# Side-chain substitutions in a minibinder against a tRNA methyltransferase

The starting design was an 85-residue minibinder that laid two helices against its target, a eukaryotic tRNA (guanine(46)-N(7))-methyltransferase. All structures and binding effects were computed rather than measured, and should be read as predictions.

Target sequence: MFFCFPDPHFKKSKHKARIITFTLLTEYAFILRPQGILYTITDVEDLHHWMVAHLDYHPLFQRLSEEELHLDPCISIMTSETEEAKKVSRNNGQKFIACYKRLDDIY

Starting binder: MSREERMKRAIEMLRELLREAEDDEDKALVFRALYLLLRIVARGGREEFFDDFEELLRDVPPEFSGEAREFSRSLDRFREARRAQ

On binder helix 1, A10, M13 and L14 gathered around target F22, while R6, M7 and R9 followed the target from D56 to L60. Binder R3 reached the target's L103–I106 stretch. Helix 2 crossed a target helix, setting binder A33 on T23, L37 on T26, and L36, R39, I40 and R43 around F30. Binder R32 formed a salt bridge with target E27.

## Round 1

The helix 2 substitutions L36Y, R43Y and G44I were predicted to weaken binding sharply. Binder L36 and R43 had flanked target F30, and G44 had grazed target Y107. The variant could not be placed reliably, so its contacts were unknown. The added bulk may have crowded this face of the helix. The starting design remained the running best.

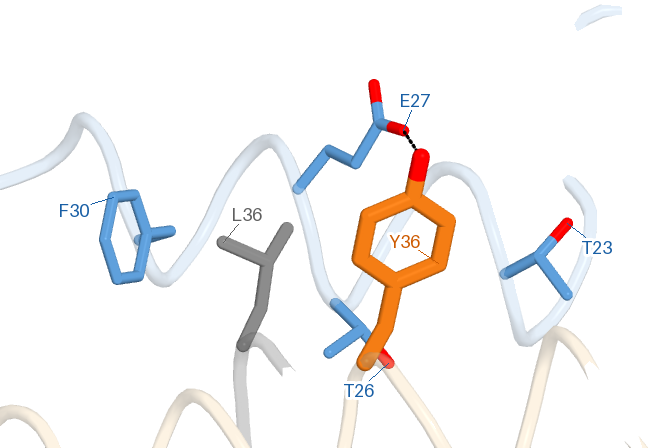
Binder L36Y, with the old side chain in gray, the new one in orange, and target T23, T26, E27 and F30 in blue. Dashes in these pictures mark polar contacts in a single prediction; the text follows the consensus of the predictions, so the two can differ.

## Round 2

With L29F, A33G and L37P, the binder was predicted to hold the target far less firmly. Binder A33 and L37 had rested on target T23 and T26, with L29 at the edge of T23. No dependable complex emerged. Glycine makes helices more flexible and proline interrupts their backbone hydrogen bonds, so helix 2 was plausibly destabilized. The set was dropped.

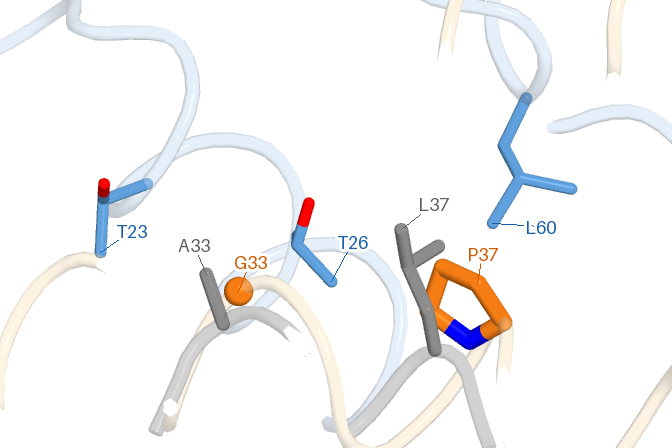
Binder L37P and A33G beside target T23, T26 and L60.

## Round 3

R3V, M7I, D26W and R46V, applied to the starting design, yielded a much looser binder in the prediction and were discarded. Binder R3 had hydrogen-bonded to the target D104 backbone, and M7 had lain against target P59, L60 and I106. Binder D26 had skimmed target K16, and R46 had met target Y107. The new arrangement was uncertain, but short, branched side chains may have fitted poorly where flexible ones had reached.

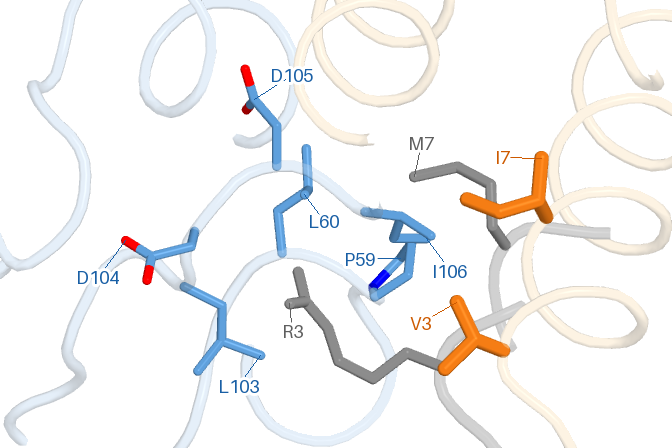
Binder R3V and M7I, laid onto the earlier pose, near target P59, L60 and L103–I106.

## Round 4

The binder substitutions R3L, A33R and I40H greatly weakened predicted binding and were not kept. Leucine could not reproduce the hydrogen bond from binder R3 to target D104. On helix 2, a long, charged arginine replaced the methyl group facing target T23, and polar histidine replaced the isoleucine nestled among target A29, F30 and L60. Either could have spoiled the fit, though no trustworthy structure showed this.

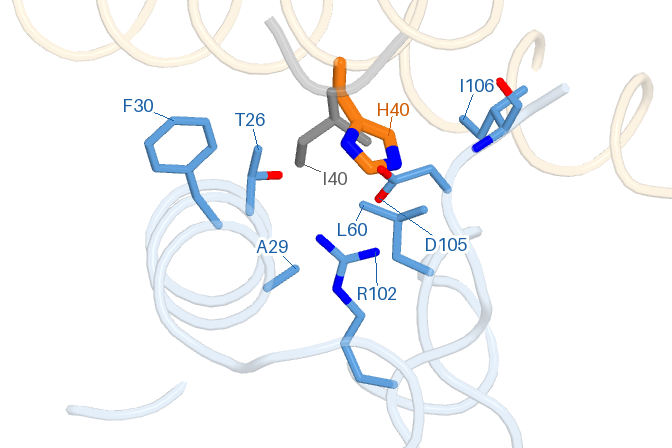
Binder I40H among target A29, F30, L60 and D105.

## Round 5

With R3W, M7I, M13F and L14R, the modelled binder held the target much less firmly. The first two positions had faced the target's loops, while binder M13 and L14 had shared target F22. The variant found no well-defined position. Bringing a charge and a larger ring into the nonpolar cluster at F22 was one possible cause. The starting design was retained.

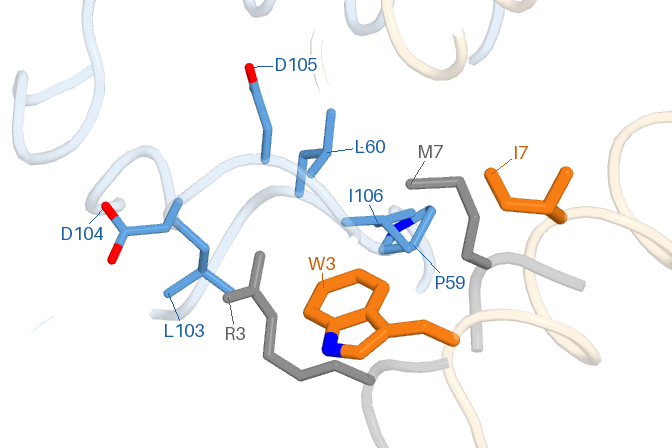
Binder R3W and M7I beside target P59, L60 and L103–I106.

## Round 6

Applying R32Q, L36G, L37A and R39K gave a binder expected to be far looser, and the set was dropped. Glutamine removed the charge that had paired binder R32 with target E27. Trimming both leucines took away surface that had covered target T26, E27 and F30, whereas lysine was a conservative change beside F30. The binding geometry was unresolved, but the combined losses probably left helix 2 with little grip.

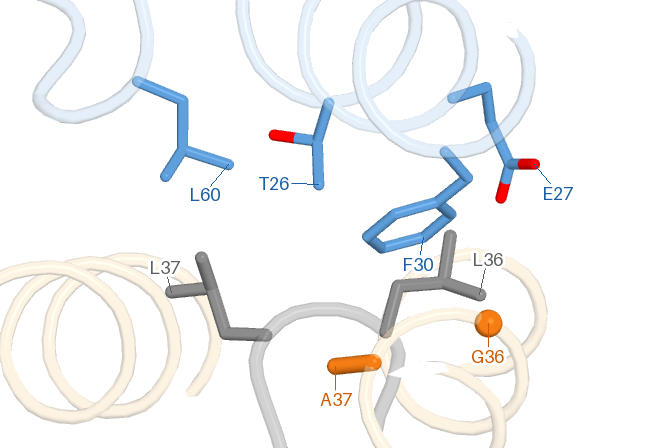
Binder L36G and L37A opposite target T26, E27, F30 and L60.

## Round 7

The triple substitution L14A, V30I and L36G severely weakened computed binding and was rejected. Binder L14 had contacted target F22, V30 had brushed target T23, and L36 had spanned target E27 and F30. No reliable new contacts could be assigned. Removing nonpolar surface from both helices at once may have been too costly.

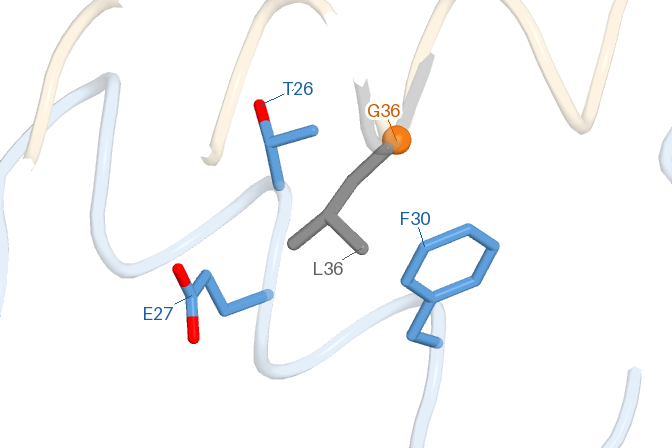
Binder L36G facing target T26, E27 and F30.

## Round 8

With R6Q, M7W, R32K and L36F, the binder was predicted to hold the target less firmly. Binder Q6 stayed against target P59 but lost the arginine's hydrogen bonds to the D56 and H58 backbone. Binder W7 kept target P59 and L60, exchanging I106 for a hydrogen bond to the Y107 backbone.

Binder K32 preserved the salt bridge to target E27, F36 kept the leucine's partners, and R9 gained a backbone hydrogen bond to target Y57. The losses at position 6 or the larger rings may have outweighed these gains, and the running best was unchanged.

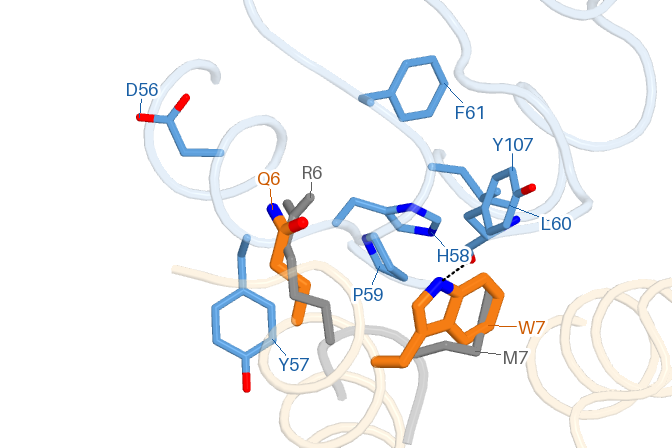
Binder M7W and R6Q along target D56–F61 and Y107.

## Round 9

R3H, V30H and G44R, applied together, yielded a looser binder in the model and were not adopted. Binder H30 hydrogen-bonded to target T23, and R44 leaned on target Y107. Binder L14 and L29 also settled against target T23, with L29 reaching L24.

However, binder H3 made no lasting contact where arginine had engaged target L103, D104 and I106. Binder M7 also left target L60, and L36 left target E27. The gains around T23 apparently did not repay these losses.

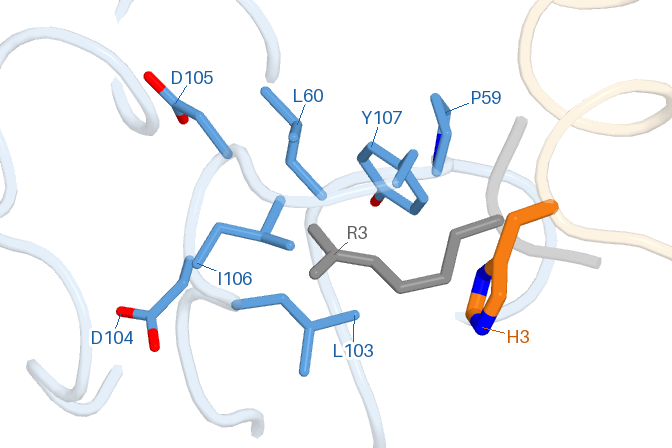
Binder R3H near target P59, L60 and L103–Y107.

## Round 10

The substitutions A10V, V30E, L36A and L37N in the binder were predicted to weaken binding greatly. Binder A10 had fitted between target F22 and P59, where valine may have been too large. The other changes put a charge near target T23, reduced the cover over F30, and set a polar amide against T26. No credible complex was available to separate these effects, and none of the changes was kept.

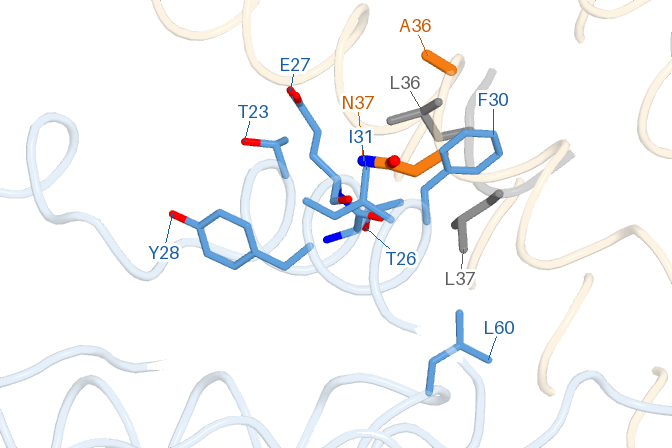
Binder L37N and L36A, laid onto the earlier pose, with target T26, E27 and F30.

## Round 11

With R6K, M7F and R39K, the binder was expected to hold the target about as firmly as before. Binder K6 retained target P59 and the hydrogen bond to the D56 backbone, though not the one to H58. Binder F7 met the same target residues as methionine, and K39 remained on target F30. Preserving charge and nonpolar character seemed sufficient to maintain the interface, but the starting design stayed the running best.

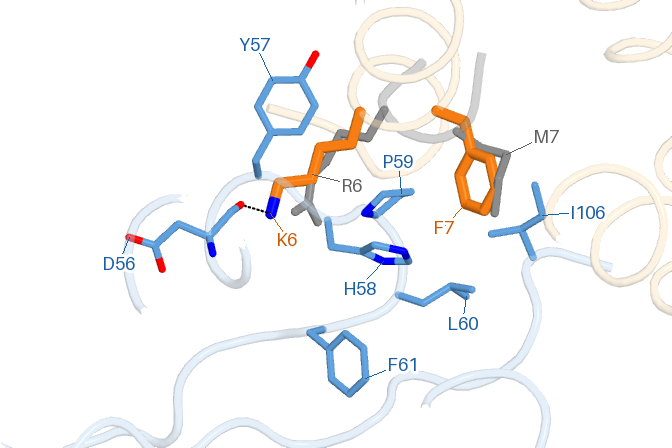
Binder R6K and M7F beside target D56, H58, P59, L60 and I106.

## Round 12

Introducing M13I, I40G and R43W produced a far looser predicted binder, which was set aside. Binder M13 had bridged target F22 and Y57, and R43 had lain along target F30. Glycine at position 40 deleted the side chain that touched target A29, F30 and L60. This probably left a gap, although the variant's placement was too uncertain to confirm one.

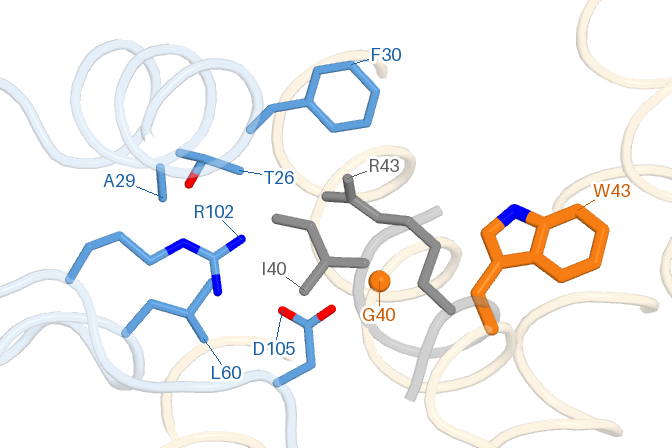
Binder I40G and R43W, superimposed on the earlier pose, near target A29, F30, L60 and R102.

## Round 13

The interface substitutions L14I, R32K and A33L strongly weakened modelled binding and were discarded. No clear binding mode remained. Binder K32 had kept the salt bridge to target E27 in round 8, making the other changes likelier causes. Leucine may have overfilled the space against target T23, or isoleucine's branching may have fitted target F22 poorly.

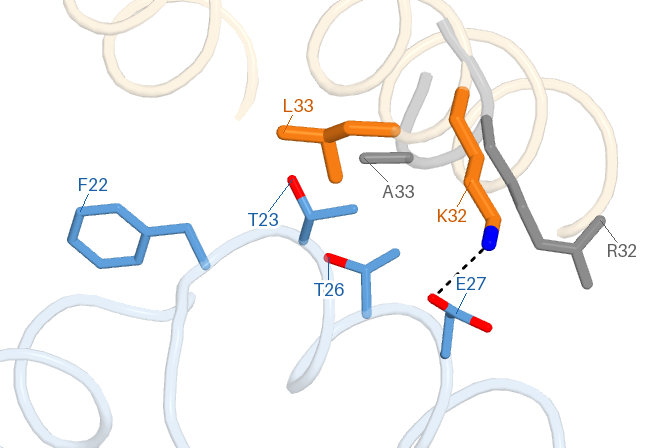
Binder A33L and R32K opposite target F22, T23, T26 and E27.

## Round 14

With E4R, R6Y, L36V and I40L, the binder's computed hold on the target was far weaker. Binder E4 had only grazed target I106, but R6 had hydrogen-bonded to the target backbone, and L36 and I40 had bordered target F30. The variant could not be positioned with confidence. Losing the arginine or reshaping the contact with F30 could have been responsible, and the starting design was kept.

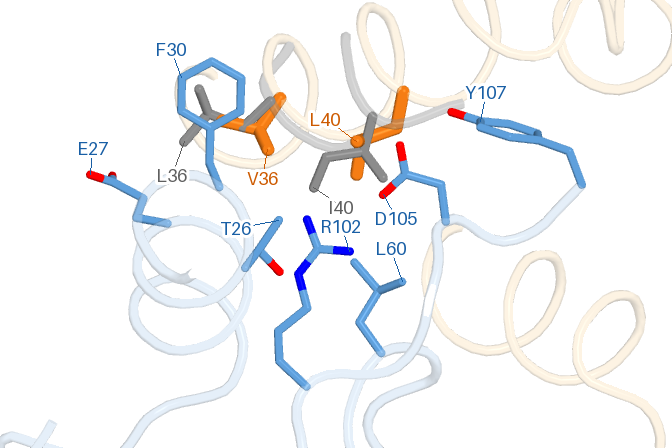
Binder I40L and L36V near target T26, E27, F30 and L60.

## Round 15

R3I, L36S and E63A, applied to the starting design, yielded a tighter predicted binder, which became the running best. Binder I3 lay against target D105 and I106, giving up the hydrogen bond to D104. Binder R6 moved its hydrogen bonding from the target D56 and H58 backbone to that of P59, and reached L103. Binder M13 gained target P59 as M7 lost it.

Binder S36 kept target E27 but not F30, and loop position 63 had no steady contact before or after. The rearrangement of helix 1 may have supplied the benefit, but no substitution was tested alone.

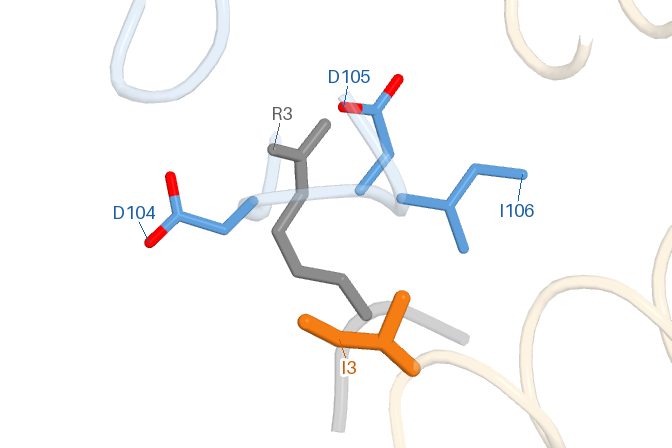
Binder R3I, with the old binder laid onto the new pose, beside target D104, D105 and I106.

## Round 16

The substitutions M13I, L14F, V30G and L37Q in the new running best were predicted to weaken binding markedly and were not retained. Binder M13 and L14 had both met target F22, V30 had skirted target T23, and L37 had covered target T26. The new contacts were indeterminate. Reshaping the F22 cluster while adding glycine and a polar group to helix 2 may have disturbed both helices.

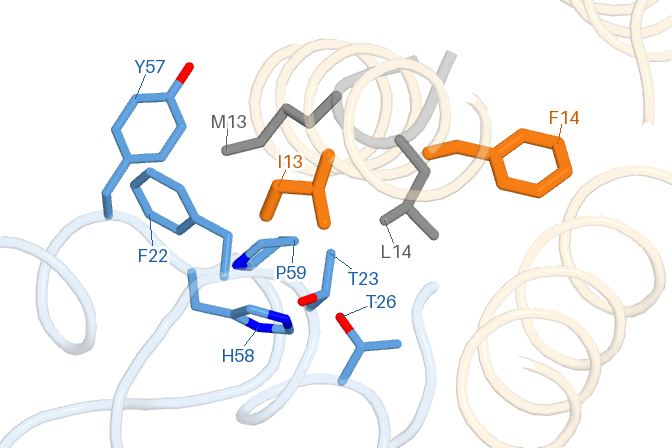
Binder M13I and L14F around target F22, Y57 and P59.

## Round 17

With R6L, R39F and V41E, the modelled binder held the target far less firmly, and the round 15 design stood. Leucine could not supply the side-chain hydrogen bond from binder R6 to the target P59 backbone. Phenylalanine replaced a flexible chain on target F30, and glutamate put a charge where binder V41 had met target I106. Each was a plausible liability, but no convincing complex distinguished among them.

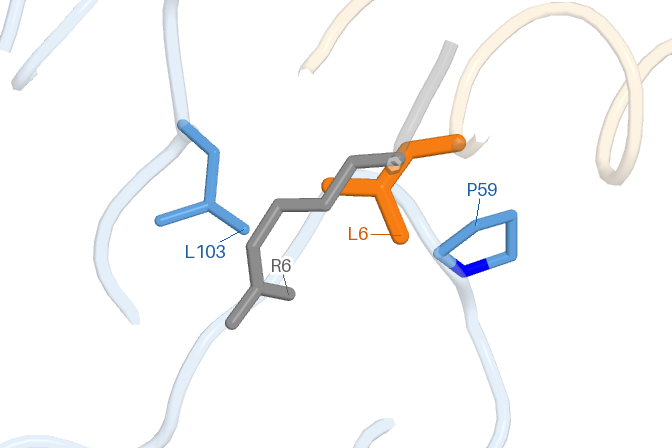
Binder R6L next to target P59 and L103.

## Round 18

M7L, R9F, K27Y and G44S, applied to the round 15 design, gave a binder predicted to be tighter, and all were carried forward. Binder L7 sat against target L60, which methionine had only brushed. Binder F9 covered target Y57 as well as P59, ring surfaces well suited to an aromatic side chain. Binder S44 met target D105, whereas glycine had merely skimmed I106 and Y107.

Elsewhere, binder R46 hydrogen-bonded to the target D105 backbone, S36 gained target F30, and M13 lost target P59. Binder position 27 remained without steady contact. Closer nonpolar packing and added contact at D105 may both have contributed.

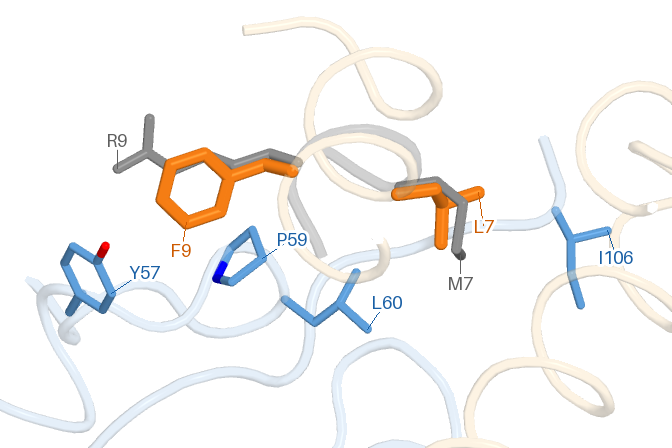
Binder R9F and M7L beside target Y57, P59, L60 and I106.

## Round 19

The binder substitutions I3R, L14I, S36L and S44G sharply weakened predicted binding and were rejected. Three restored starting residues, replacing binder I3 and S44 on target D105 and S36 on target E27 and F30. The variant had no reliable placement. Because L14I also altered a partner of target F22, as in round 13, the loss could not be assigned to the reversions alone.

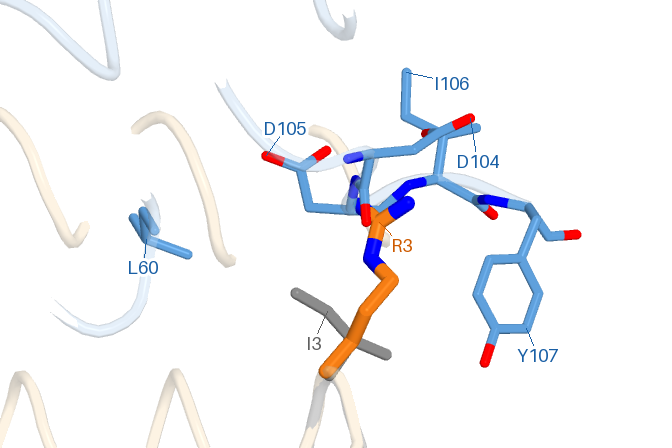
Binder I3R, laid onto the earlier pose, near target L60 and D104–Y107.

## The final design and the target's preferences

The round 18 design was the best overall and was predicted to bind far better than the start, with a confidently modelled interface. It carried R3I, M7L, R9F, K27Y, L36S, G44S and E63A.

Final binder: MSIEERLKFAIEMLRELLREAEDDEDYALVFRALYSLLRIVARSGREEFFDDFEELLRDVPPAFSGEAREFSRSLDRFREARRAQ

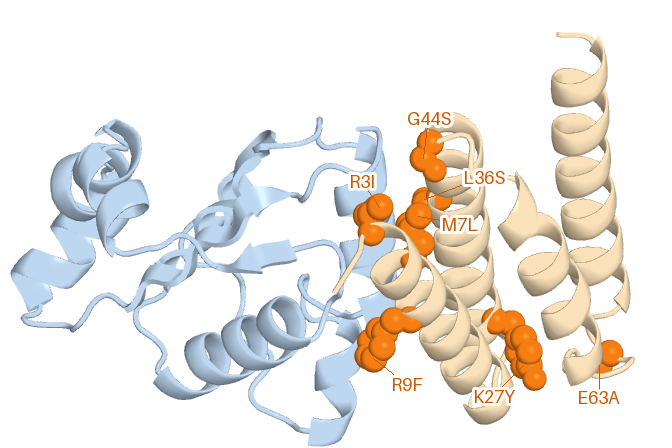
The final complex, with the target in pale blue, the binder in pale orange, and side chains that differ from the start as orange spheres.

The predictions favored keeping the nonpolar center intact: binder M13, L14 and L17 on target F22, a small A33 against T23 and T26, L37 on T26, and I40 against A29 and F30. Every set that altered position 13, 14, 33, 37 or 40 fared far worse, even when the replacement was similar, although none of these changes was isolated.

Along target Y57–L60, the favored binder residues were an aromatic F9, a nonpolar L7 and a long, positive hydrogen-bond donor at position 6, where lysine was also tolerated. Near target D105, the best model combined binder I3, S44 and the hydrogen-bonding R46. Binder R32 paired with target E27, D23 and D26 paired with target K16, and the long chains of R39 and R43 joined a small S36 around target F30.

The predictions disfavored sets that put glycine or proline into the contact face of helix 2, brought charged or polar groups into the nonpolar center, enlarged binder A33, or removed the positive side chain at binder position 6.